Interviewer: What chemical problem does this site pose for a binder?

Designer: It mixes greasy side chains, which tend to avoid water, with charged ones, which are costly to bury without a partner. The target is small ribosomal subunit protein eS24 from a Candidatus Bathyarchaeota archaeon, and the binder is a helical miniprotein of 83 residues. Every structure and binding outcome here is computed, not measured.

Interviewer: The target sequence is: MSVLKCQVMNERVNPLLGRREVEFIVHHKNAGTPSRYSIREYFSLNFNVPLEQVYVYSIDTRFGCGISRGIVHIYDTNDVAAKIVPTHIKIRNLKPDERKKYIEEIKRKNFKGKKS

The starting binder is: GLKLEELFRLVIEFVIENPDEFGEDFVQEAFRLLEEISDRVLDNKYFDADKFISTVRELASEAKDGKEFFLDVMRMLKEILQQ

In silico complex, binder last:
């Protein structure tokens, strides 16, 4: 596998929410769309911030182009990220095995919650 | 500005410090409202920050506890953003 490389297209600092909001593209001609987790690792390394402060909010791929565009948020602190980032975004940004485990647990809780 | 940033910090901190006082729907709504305000401010779209801040100060002087205060603030934000 080639080393993942993301190109920054735009950055916006959001001091109200304590984060940097980054638009990026990644070229992956003839390969599948990179996982959110791999993109998350890329930005953690390249921006030199802890992984817990980096979240991929969206990624969109145009069929036949081999190009994906996305939004990544990079928070100033872990404490802020932990509270502001919506749960569904946190889940999507987990390692695949951790994400699967969490989804199975939520399904189990929802099934039990209907027993009364 | 600095006043609005301080207000955002207070709302976020209150929700962080009281995770079980609010249902998940309320927390999601609160952050959705803050997200929309931040977008308007940062994109130079209309948002009356002076009115928002003055109303929050009035609610703070009238509220009996922090939970009632932040419920009132979130309700007011919803009304302002839906104008």

Each mutant is built on the running best and compared with it. What happens with E5→M, in the binder's helix 1?

Designer: E5 lies against the target's loop residues P15 and L16. Predicted binding is reduced. Methionine keeps P15 but loses L16, so the lost contact may outweigh any benefit of a greasier side chain.

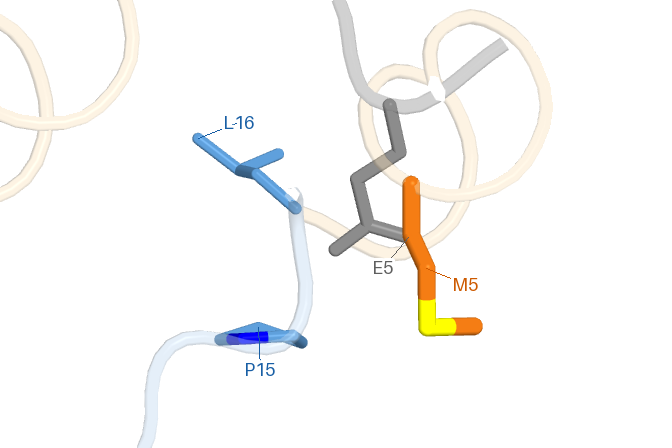
Binder mutation E5→M beside target P15 and L16, with the old side chain gray, the new one orange and target residues blue. Throughout, dashed lines are the polar contacts of just the one model drawn; the description keeps to bonds found in a majority of the models.

Interviewer: What about S38→A, in helix 2?

Designer: S38 hydrogen-bonds to target N14 and touches L16 and L17. Predicted binding is essentially unchanged, so the starting design stays. Alanine gives up the hydrogen bond but still meets both leucines, which suggests the bond adds little.

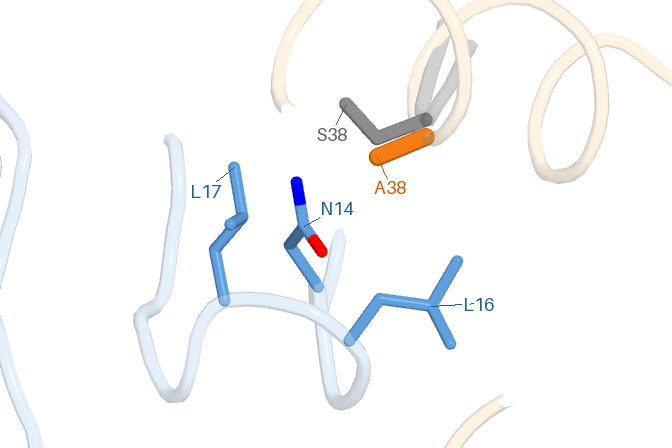
S38→A with target N14, L16 and L17.

Interviewer: And L34→I together with D39→L?

Designer: L34 only grazes target L17, while D39 forms a salt bridge with target R12 and sits near the like-charged E21. The pair reduces predicted binding, and the mutant has no reliable placement on the target. Losing the bridge may cost more than relieving the repulsion gains, but neither mutation is tested alone.

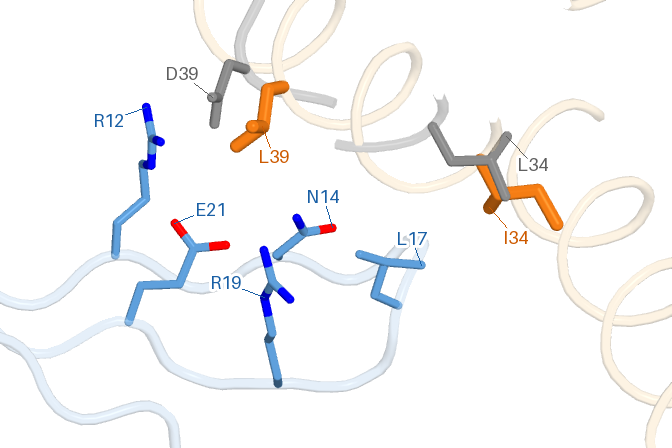
D39→L and L34→I with target R12, N14, L17, R19 and E21.

Interviewer: What does I12→A do?

Designer: I12, in helix 1, rests on I84 in a target helix. Predicted binding is greatly reduced, and the complex becomes uncertain. Alanine is probably too short to fill the space between the two hydrophobic surfaces.

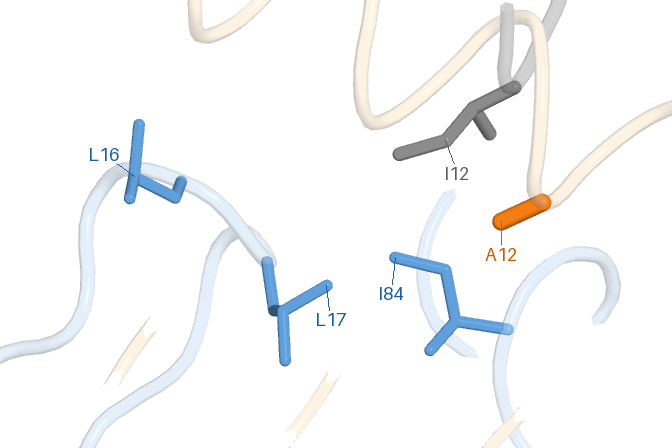
I12→A with target L16, L17 and I84.

Interviewer: Suppose L4→Y, F8→E and S38→A come together?

Designer: All three original residues touch target L16; F8 and S38 also meet L17, and S38 bonds to N14. There is a large reduction in predicted binding, with no dependable model of the new contacts. Since S38→A alone is neutral, suspicion falls on the other two, perhaps especially the charge placed against the leucines.

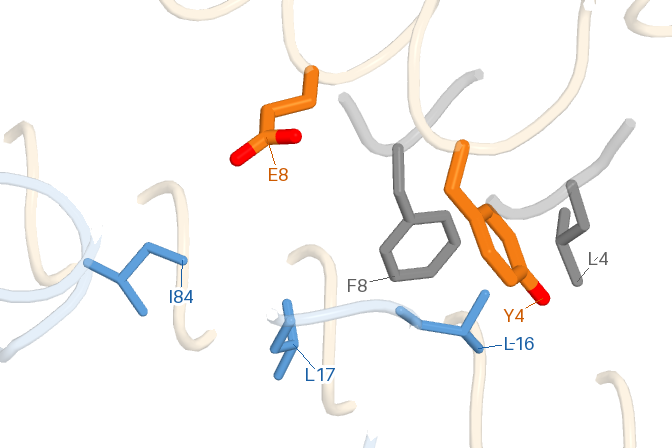
F8→E and L4→Y, laid onto the earlier design's pose, with target L16, L17 and I84.

Interviewer: How about L4→A, E5→A and L34→F?

Designer: L4 contacts target L16, E5 contacts P15 and L16, and L34 brushes L17. Predicted binding is sharply reduced, and the binder's position is unresolved. Two alanines may uncover the loop, or phenylalanine may crowd its neighbours; this mutant cannot separate those effects.

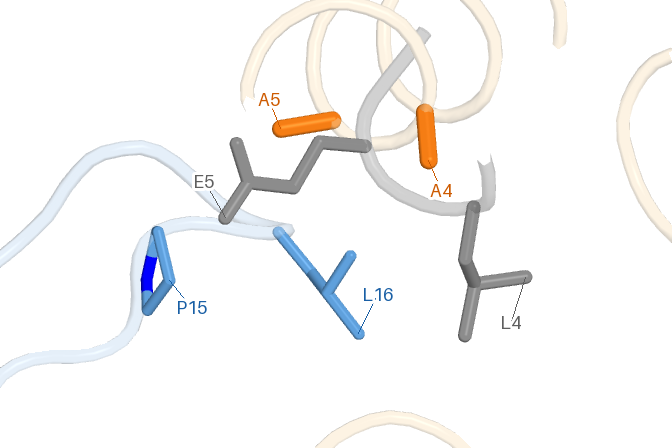
E5→A and L4→A with target P15 and L16.

Interviewer: What comes of V41→I with L42→D?

Designer: In helix 2, V41 touches target L16, and L42 lies against the strand residues R12 and N14. Together the mutations strongly reduce predicted binding, leaving no trustworthy arrangement. Aspartate might seem a natural partner for arginine, but leucine's nonpolar cover may be more useful here. The extra bulk at 41 could also contribute.

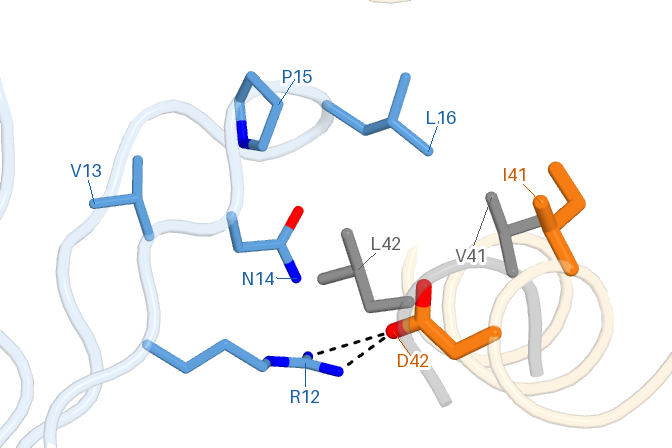
L42→D and V41→I with target R12 through L16.

Interviewer: And I12→R?

Designer: This replaces the isoleucine resting on target I84. Predicted binding is reduced, and arginine's contacts cannot be assigned. The loss is smaller than with alanine, perhaps because arginine's long stem supplies some nonpolar bulk even though its charge suits the patch poorly.

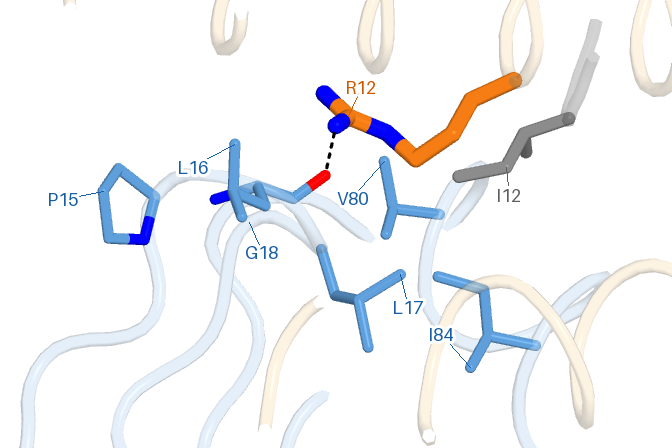
I12→R with target residues including L16, L17, V80 and I84.

Interviewer: What about I16→E, E35→M and L42→V?

Designer: I16 leans on target K83, E35 touches L17 and forms a salt bridge with R19, and L42 covers R12 and N14. Predicted binding is much reduced, with no clear docking geometry. Methionine cannot keep the bridge, valine has less reach and glutamate is far more polar than isoleucine. Any of these could be responsible.

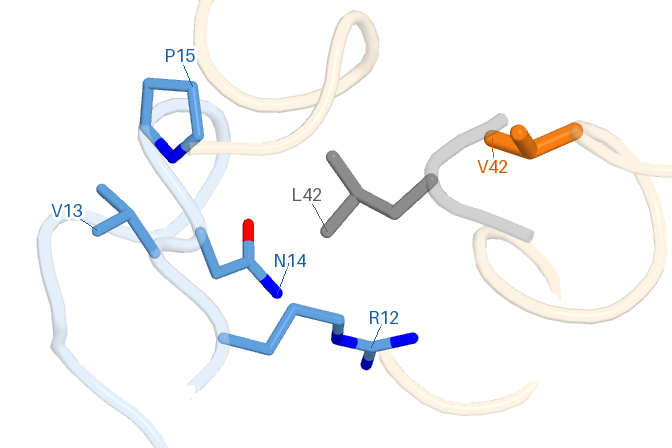
L42→V, laid onto the earlier design's pose, with target R12 through P15.

Interviewer: How does L4→Q fare by itself?

Designer: L4 sits against target L16. This single mutation greatly reduces predicted binding, and no reliable complex emerges. Glutamine is roughly leucine's size but polar, so the position appears to need hydrophobic character.

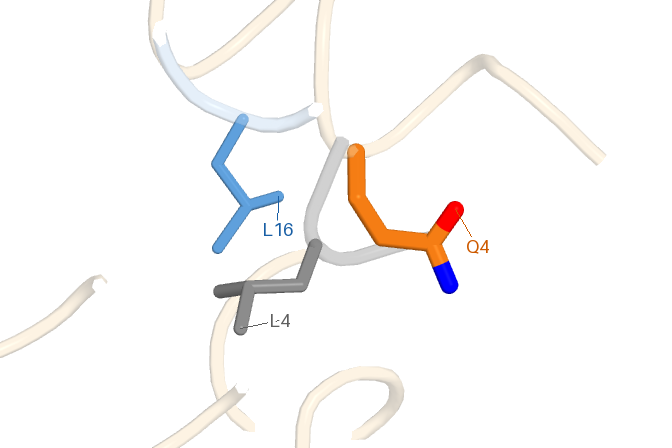
L4→Q with target L16.

Interviewer: And P19→S with M76→L?

Designer: Neither P19 in helix 1 nor M76 in helix 4 has a consistent target contact. Predicted binding is improved, and this mutant becomes the running best. S19 hydrogen-bonds to target K83, binder E35 now also packs against target R19, and L76 makes no steady contact. Serine offers a hydroxyl and frees the backbone from proline's ring, a plausible explanation, although M76→L may share the credit.

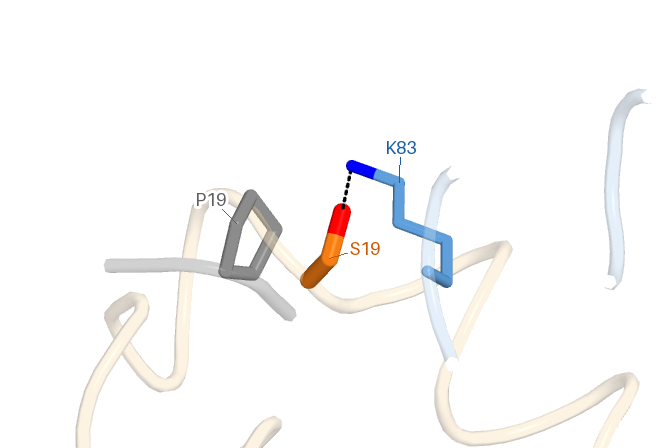
P19→S with target K83.

Interviewer: On that background, what does L4→W do?

Designer: It replaces the leucine lying on target L16, and predicted binding is reduced. Despite its size, tryptophan hardly reaches L16. Taken with the glutamine result, this suggests that shape matters here as well as greasiness.

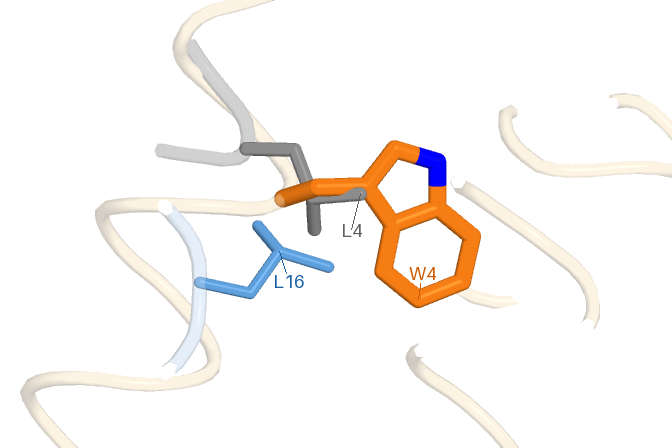
L4→W with target L16.

Interviewer: What about F8→Y, L34→Y and D43→Y?

Designer: F8 covers target L16 and L17, L34 skims L17, and D43 makes a salt bridge with R12. The three tyrosines leave predicted binding severely reduced and the contacts undefined. Hydroxyls near the leucines, crowding at 34 and the lost charge pair are all possible causes.

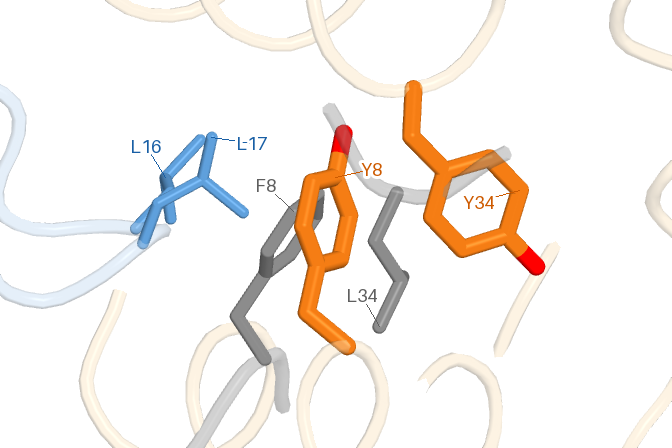
F8→Y and L34→Y with target L16 and L17.

Interviewer: And the charge reversal E13→R?

Designer: E13 is in helix 1, with no lasting hold on the target. Predicted binding improves, so R13 joins S19 and L76 in the running best. Arginine has no steady target partner either, though binder E35 gains a contact with target I84. The effect may be indirect or electrostatic; the contacts do not settle it.

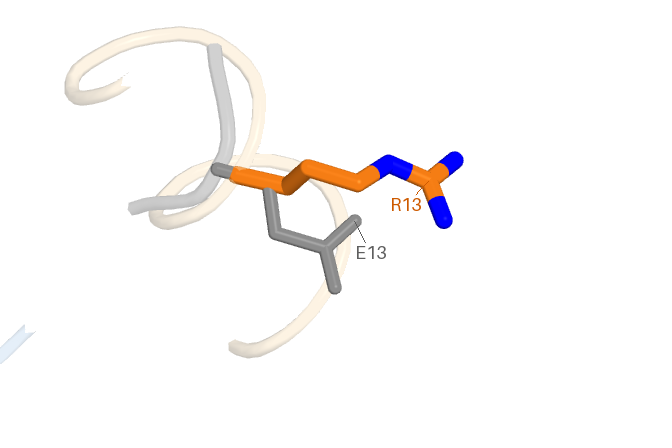
E13→R, with no target residue close enough to be drawn.

Interviewer: What happens with I16→V?

Designer: In the running best, I16 spans D79, V80 and K83 on the target helix. The mutation reduces predicted binding. Valine retains only K83, and although binder I12 picks up target V80, that apparently fails to compensate. Isoleucine's extra carbon seems to supply useful reach.

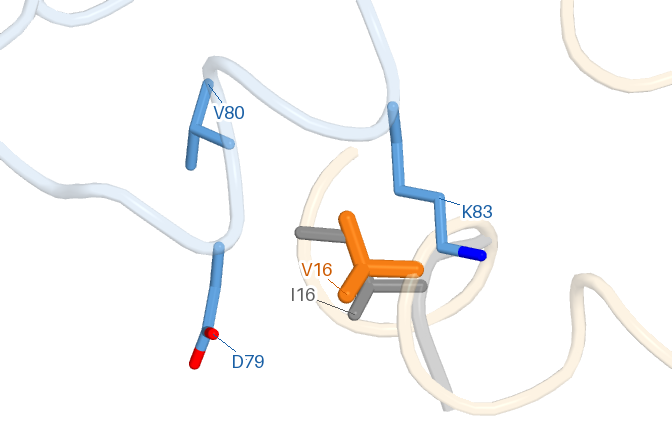
I16→V with target D79, V80 and K83.

Interviewer: How about E58→R with L77→M?

Designer: These sit in helices 3 and 4, and neither regularly touches the target. Predicted binding stays about the same, so neither is kept. The replacements also lack steady contacts, consistent with positions that have little influence on the interface.

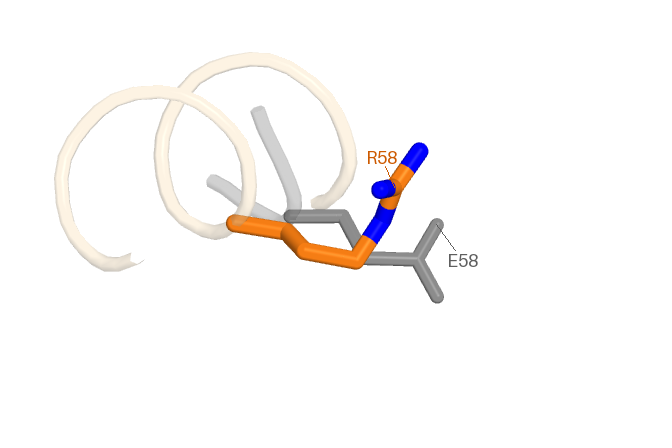
E58→R, with no target residue near enough to show.

Interviewer: And V15→I, K78→R and Q82→A?

Designer: V15 is in helix 1 and the others are in helix 4, all without persistent target contacts. Predicted binding is improved, and all three are carried forward. None of the new residues steadily engages the target, so direct contacts do not explain the gain. Better internal packing or helix stability is conceivable, but no single mutation can be credited.

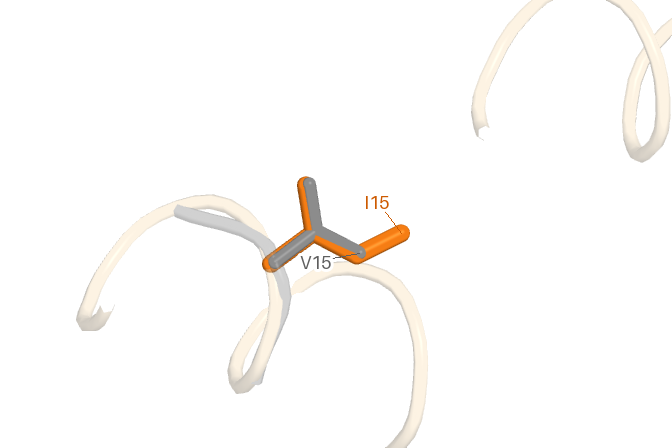
V15→I, with no target residue within drawing range.

Interviewer: Which design is best overall?

Designer: That one, carrying E13→R, V15→I, P19→S, M76→L, K78→R and Q82→A. Its predicted binding is greatly improved over the start, and its interface is modelled with confidence. Its sequence is: GLKLEELFRLVIRFIIENSDEFGEDFVQEAFRLLEEISDRVLDNKYFDADKFISTVRELASEAKDGKEFFLDVMRLLREILAQ

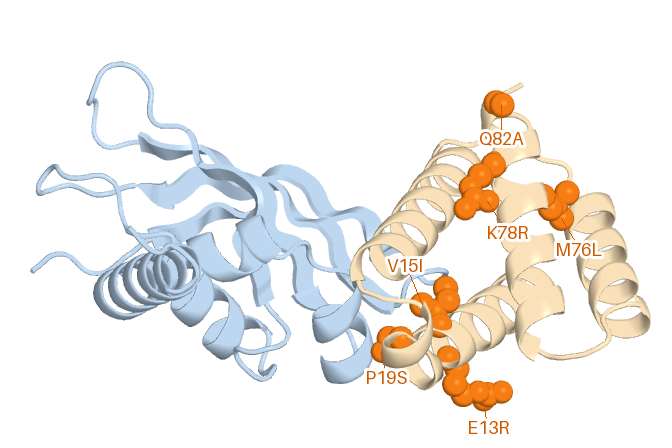
The final complex, with the target pale blue, the binder pale orange and side chains that differ from the start as orange spheres.

Interviewer: So what does this target want from a binder?

Designer: The predictions favor well-fitted hydrophobic cover for the target's L16 and L17. In the final model it comes from binder L4, F8, I12 and V41, with E5 and S38 alongside; position 38 also accepts alanine. On the target helix, binder I16 spans D79, V80 and K83, while F31 lies against K83 and I84.

Around that centre, they favor polar partners. Binder E35 pairs with target R19, and binder D39 and D43 pair with target R12, which L42 also covers. Binder S19 hydrogen-bonds to target K83, Q28 to its backbone, and E24 to target T87, though none of these bonds is tested in isolation.

The clearest things to avoid are a polar or oversized residue at binder position 4, methionine at 5, a tiny or positively charged residue at 12, and a shorter one at 16. Mutants that remove a salt bridge or replace F8 or L42 also lose predicted binding, always alongside other mutations. Every gain comes from positions that had no steady target contact, so the predictions favor preserving the central interface and exploring its rim and the supporting helices.